# A minibinder against the antitoxin EndoAI

The target is the bacterial CopG family transcriptional regulator / antitoxin EndoAI.

Target sequence: MSLPKITQENVHIFIPLKAAKVADRFAKSHGISKKEALLDFYNSKTYDVLEREYTKLWHEGVTYIYMELEMEEASKS

Starting binder: SDEELIAKVEELFRLEEELKASKSAELAEEIFKLMESIPIRQATKLAIRLSDSEDDDDKVMNSILRIAYTAEYVISILEKAAQ

Structure prediction before any mutation:
């Protein structure tokens, strides 16, 4: 039995805990529901980059990913 | 399909309950393969779409956390078996 290698096919398995924490912080910061924040995150370019294994963004902590999402959101105005 | 996606998530949670009892590395590998086949991004969006109220906010979040903790649990069993 060997440990699974992280690949483009399975990197998404390692994201949900961080996604939940990012969404929770985003919801508090913007005064929106956790569901709304989670949807916004999963629809974001930040998430698209996060789920690409080669970017290594999925290695980063919740705070870093959260700041990327906030910068993306700020750029829309 | 939405039906297929729901069935996969339900199967994942059923197998996770069995894994708590057995702690089988073989079952853990099976669960890992199932998780690879689940488009979690789409599953999350579906769960949000099916929720009807603010009361369901915690239910959706808790479901995502359950998937995340299942992944950690499965990996911990596989790591132990590889030692």

Every structure and binding outcome here comes from computation, not from experiment.

## The binder's loop and helix 4

Problem: Compared with the starting binder, the first incumbent, does the S53E mutant have improved predicted binding?

Solution: No, predicted binding is on a par, and the incumbent stays. In a binder loop, S53 hydrogen-bonds through its backbone to target K35, whereas E53 makes no stable contact. That bond appears dispensable.

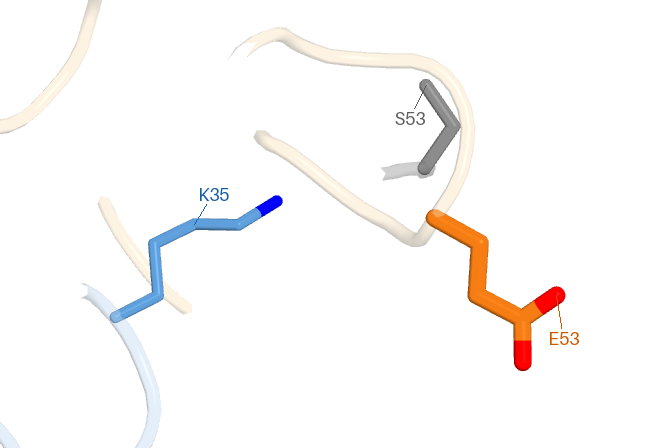
S53E beside target K35, with the old side chain gray, the new one orange and the target residue blue. These views use one predicted model apiece and draw its polar contacts as dashes; the text goes by what most predictions agree on, which may be fewer bonds.

Problem: Is predicted binding preserved, improved or reduced following E79M?

Solution: Preserved, so E79 remains. Glutamate and methionine at this helix 4 position both rest against target L3, suggesting that the contact needs no charge.

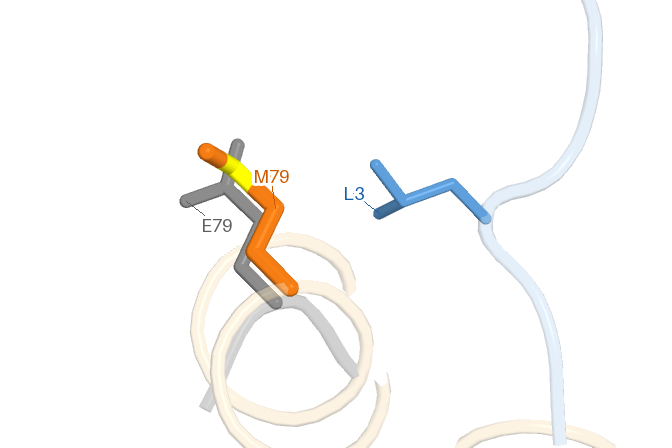
E79M beside target L3.

Problem: Should V60Y be considered a gain-of-binding mutation?

Solution: No, it is predicted to lose binding and is dropped. Like valine, the tyrosine on helix 4 touches target K35, but binder I48 trades target L38 for K35, and binder I40 and K45 lose target P16 and Y42, respectively. The bulky ring may disturb the surrounding fit.

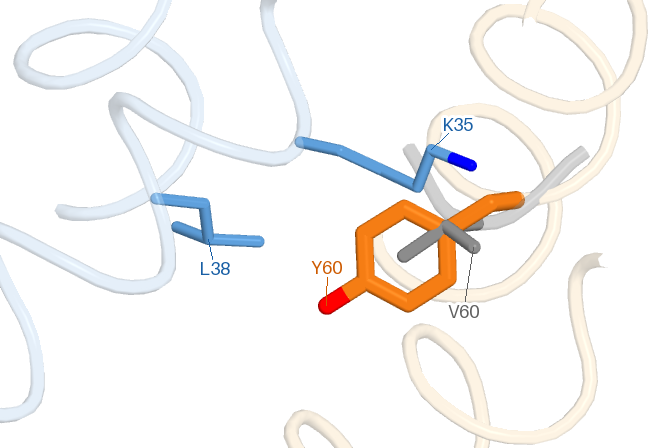
V60Y with target K35 and L38.

## Around target I13 and P16

Problem: How does F32S change affinity for the target?

Solution: It is predicted to lower it sharply, so F32 stays. From helix 2, the phenylalanine nestles against target P4, N10 and I13; with serine, the complex cannot be modelled reliably. A small polar group probably cannot replace the ring's broad nonpolar surface.

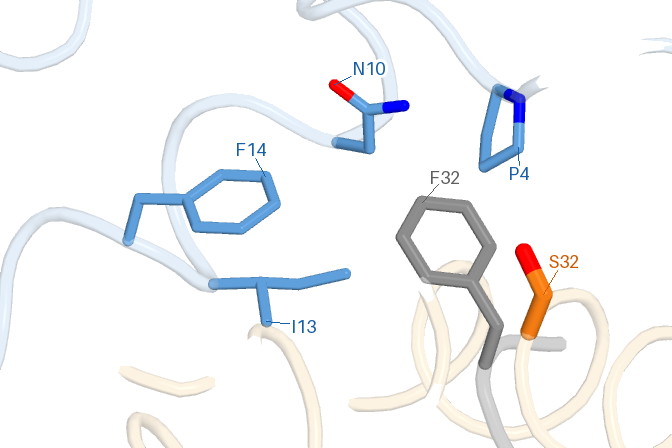
F32S with target P4, N10, I13 and F14.

Problem: True or false: the A71T mutant is predicted to bind less tightly than the incumbent.

Solution: False; it is predicted to bind more tightly and becomes the incumbent. A71, on helix 4, only grazes target I13. Threonine hydrogen-bonds to that residue's backbone and packs against target I13 and F14, while binder I40 also reaches I13. Its hydroxyl and methyl groups seem suited to a site where polar backbone lies beside hydrophobic side chains.

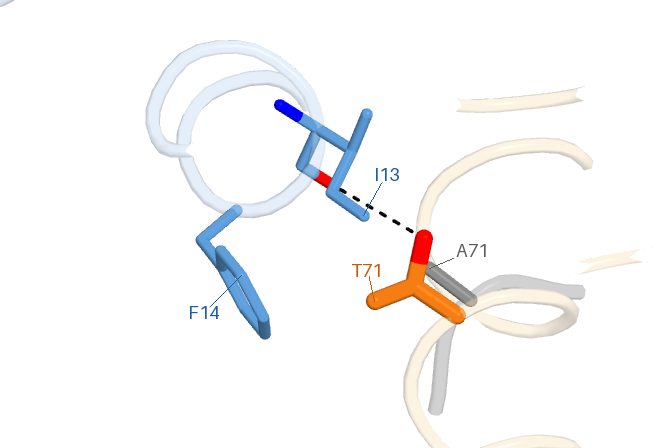
A71T with target I13 and F14.

Problem: Does I64R represent an improvement in binding?

Solution: No, it is a large predicted regression and is discarded. I64, on helix 4, lies against target P16, and the arginine mutant has no reliable placement on the target. A long, charged side chain is probably hard to accommodate at this nonpolar contact.

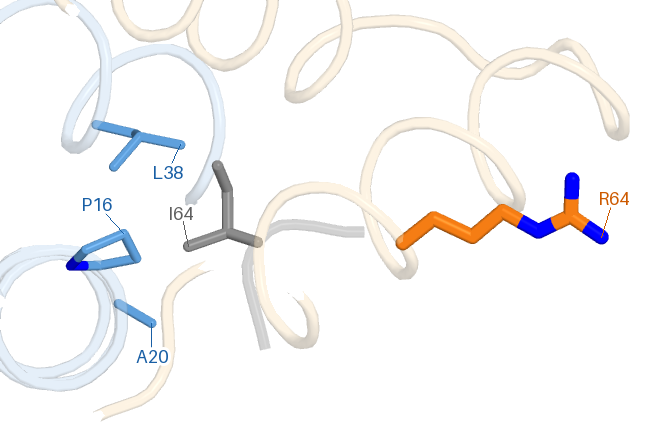
I64R laid onto the earlier design's pose, with target P16, A20 and L38.

## Along the target surface from K35 to E51

Problem: Compared with the incumbent, does the R41V mutant have improved binding?

Solution: No, predicted binding declines, and R41 stays. This helix 3 arginine forms salt bridges with target D48 and E51, hydrogen-bonds to the backbone of target Y42, and leans on Y42 and Y47. Valine keeps only the tyrosine packing, so the lost polar interactions are the likely cost.

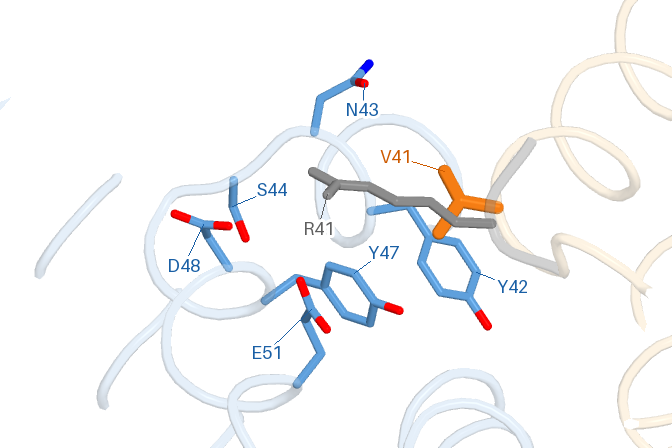
R41V with target residues including Y42, Y47, D48 and E51.

Problem: Is predicted binding preserved, improved or reduced following S51N?

Solution: Preserved, leaving the incumbent in place. The loop serine touches and hydrogen-bonds to target K35. Asparagine keeps a link to that lysine through a backbone hydrogen bond, which may be sufficient.

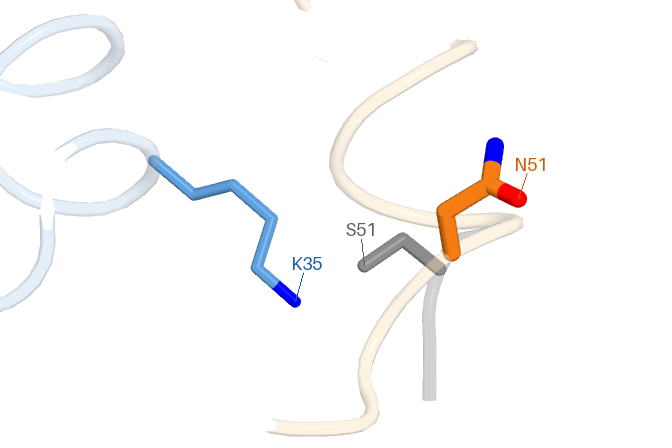
S51N beside target K35.

## Contacts from binder helices 4 and 2

Problem: Should A68G be considered a gain-of-binding mutation?

Solution: Yes, it gains predicted binding and joins A71T in the incumbent. A68, on helix 4, sits against target P16 and L17, which glycine hardly reaches. However, binder I64 now meets target A20, binder I67 meets P16, and binder Y69 meets L17. Removing the methyl group may let the helix settle closer, outweighing glycine's usual cost to helix stability.

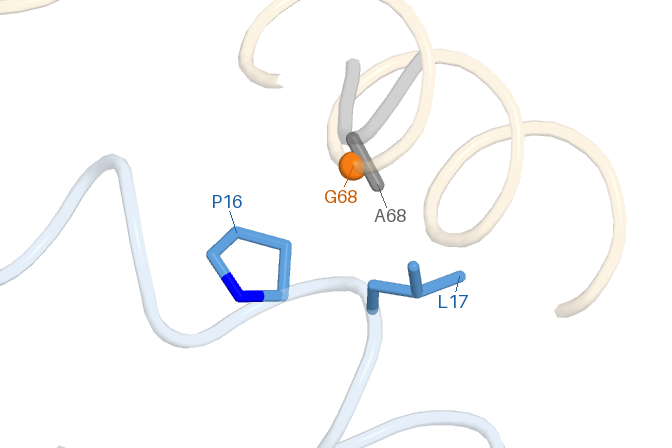
A68G with target P16 and L17.

Problem: How does D57E change affinity for the target?

Solution: It probably leaves predicted affinity unchanged, so D57 remains. The helix 4 aspartate hydrogen-bonds to the backbone of target K34 and K35. Glutamate keeps the K34 bond, still touches both lysines and adds target S33, although binder V60 loses K35. Either acid seems to serve.

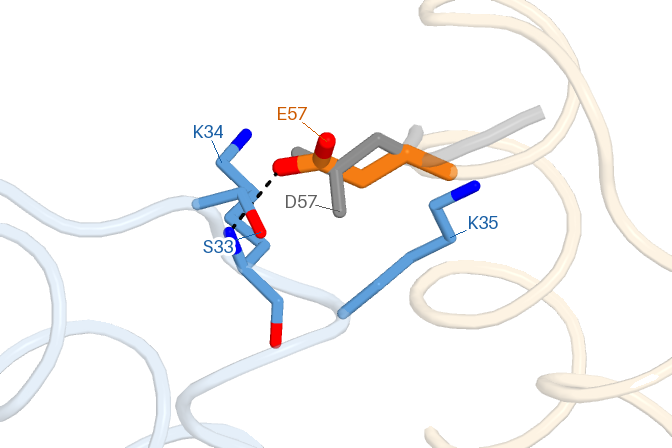
D57E with target S33, K34 and K35.

Problem: True or false: the M35G mutant is predicted to bind less tightly than the incumbent.

Solution: True, by a wide margin, and it is dropped. M35, on helix 2, packs against target I13 and makes a backbone hydrogen bond to target H12. Glycine scarcely contacts either. The side chain probably supplies hydrophobic contact while helping to position the backbone.

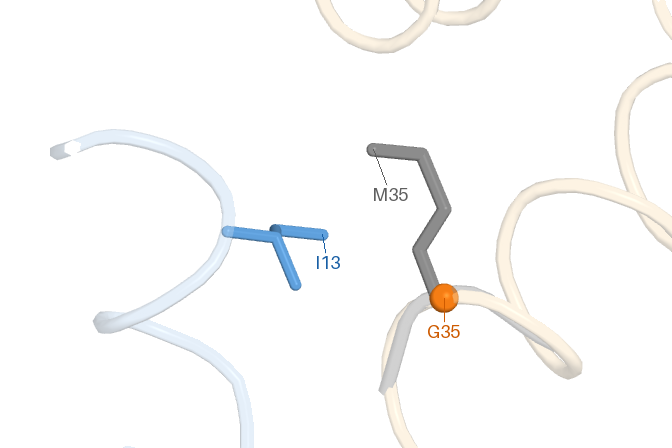
M35G beside target I13.

Problem: Does E79V represent an improvement in binding?

Solution: No, predicted binding is neither better nor worse, and E79 stays. Valine touches target L3, as glutamate and methionine do, and binder A82 joins it there, while binder I64 trades target A20 for L38. This helix 4 position appears tolerant of both shape and charge.

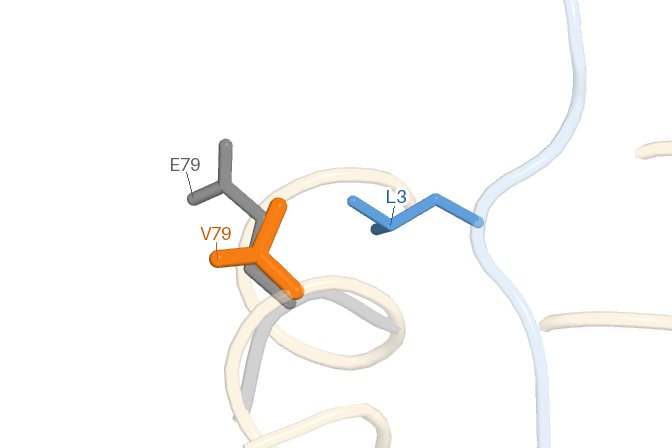
E79V beside target L3.

## Binder helix 3 against target Y42

Problem: Compared with the incumbent, does the T44G mutant have improved binding?

Solution: Yes, predicted binding improves, and T44G is carried forward with A71T+A68G. Threonine rests on target L38 and Y42, whereas glycine merely brushes Y42, and binder I64 loses target A20. The contacts do not explain this gain.

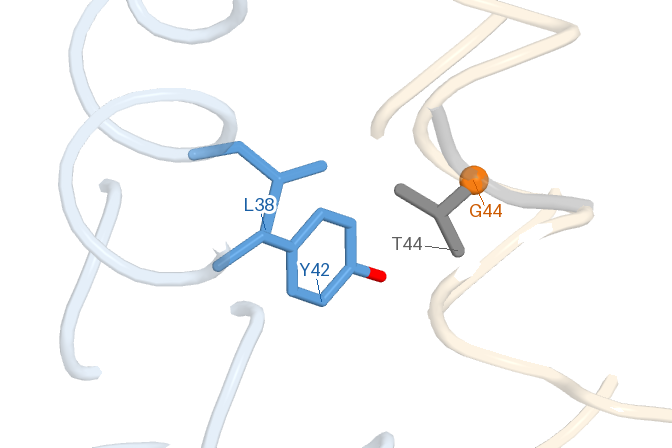
T44G with target L38 and Y42.

Problem: Is predicted binding preserved, improved or reduced following K45L?

Solution: Reduced, so K45 remains. The lysine lies along target L39 and Y42 and hydrogen-bonds to target N43. Leucine retains only Y42, and binder M61 loses target L38. Lysine's reach and polar tip both seem useful here.

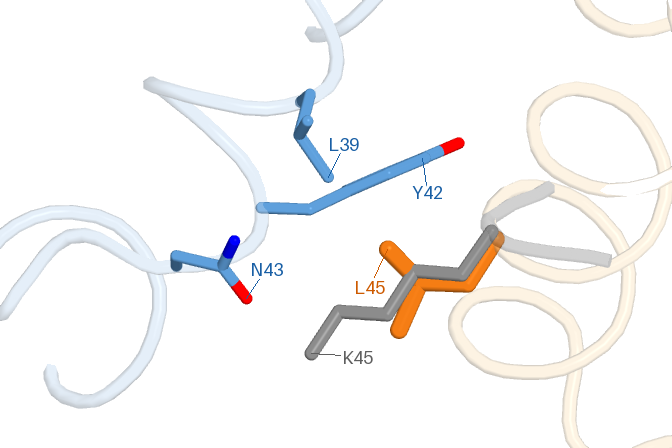
K45L with target L39, Y42 and N43.

## The target's aromatic residues

Problem: Should I75M be considered a gain-of-binding mutation?

Solution: Yes, it gains predicted binding and enters the incumbent. Both side chains pack from helix 4 onto target F14. Flexible, unbranched methionine may fit the ring better, though the unchanged contacts cannot confirm that.

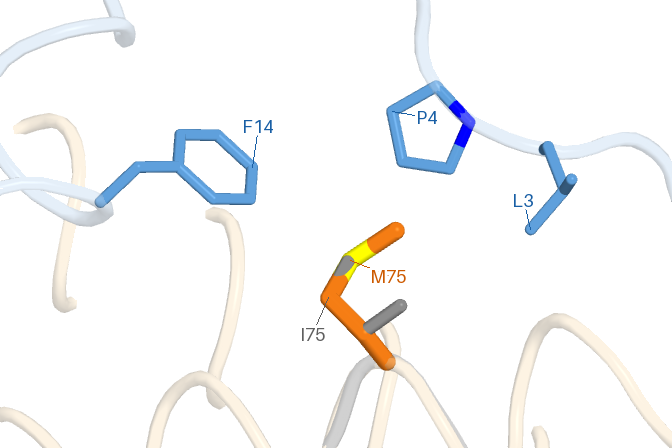
I75M with target L3, P4 and F14.

Problem: How does R41W change affinity for the target?

Solution: It is expected to lower it greatly, and R41 is kept. Tryptophan on helix 3 still touches target Y42 but gives up the backbone hydrogen bond, the contact with target Y47 and the salt bridges to target D48 and E51. Packing also shifts elsewhere. As with valine, a hydrophobic side chain seems unable to replace arginine's polar interactions.

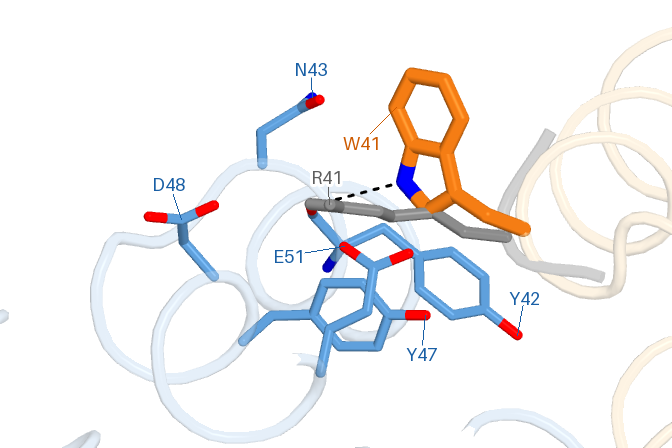
R41W with target Y42, N43, Y47, D48 and E51.

## The middle of binder helix 4

Problem: True or false: the Y73L mutant is predicted to bind less tightly than the incumbent.

Solution: False; predicted binding is roughly equal, and Y73 stays. Neither side chain makes lasting contact with the target, which probably explains the indifference.

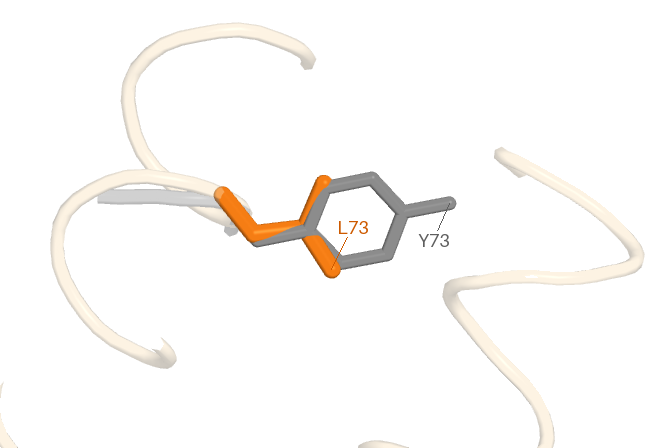
Y73L, with no target residue near enough to draw.

Problem: Does Y69P represent an improvement in binding?

Solution: No, it is a large predicted regression and is discarded. Y69 rests against target L17, which proline hardly touches. Proline also lacks the backbone NH that a helix uses for hydrogen bonding, so it may distort helix 4.

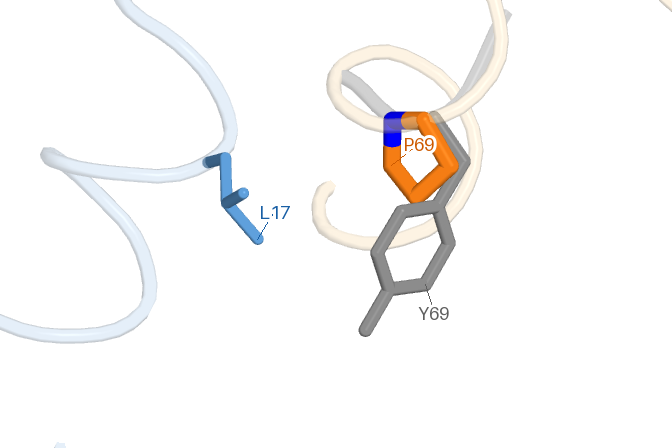
Y69P beside target L17.

## The whole interface

The best design carries T44G+A68G+A71T+I75M. It is predicted to bind far better than the starting binder, and its interface is modelled with confidence.

Final binder: SDEELIAKVEELFRLEEELKASKSAELAEEIFKLMESIPIRQAGKLAIRLSDSEDDDDKVMNSILRIGYTTEYVMSILEKAAQ

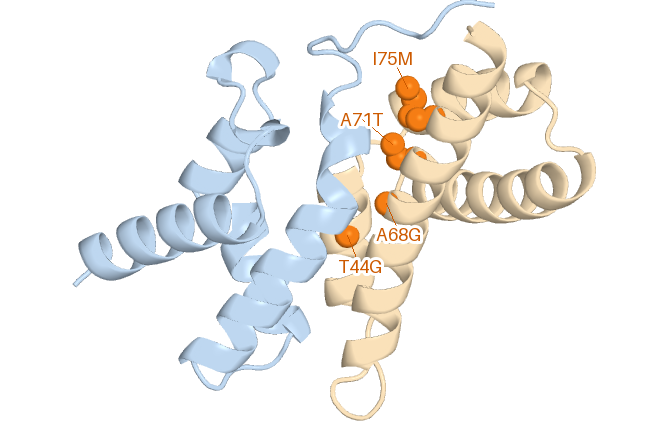
The final complex, with the target pale blue, the binder pale orange and the side chains that differ from the start as orange spheres.

## What this target wants from a binder

The predictions favor substantial hydrophobic side chains facing the target's N-terminal region: binder F32 and M35 at target I13, binder I64 at target P16, and binder M75 at target F14. Binder T71 combines packing there with a hydrogen bond to the target backbone. Farther along, they favor long, basic side chains, with binder R41 meeting target D48 and E51 and binder K45 reaching target N43. Glycine is preferred over the starting residues at binder positions 44 and 68, while positions 51, 53, 57, 73 and 79 tolerate the mutations tried.

In the binder, the predictions argue against stripping down F32 or M35, placing arginine at 64 or a bulky ring at 60, making R41 or K45 hydrophobic, and putting proline at 69.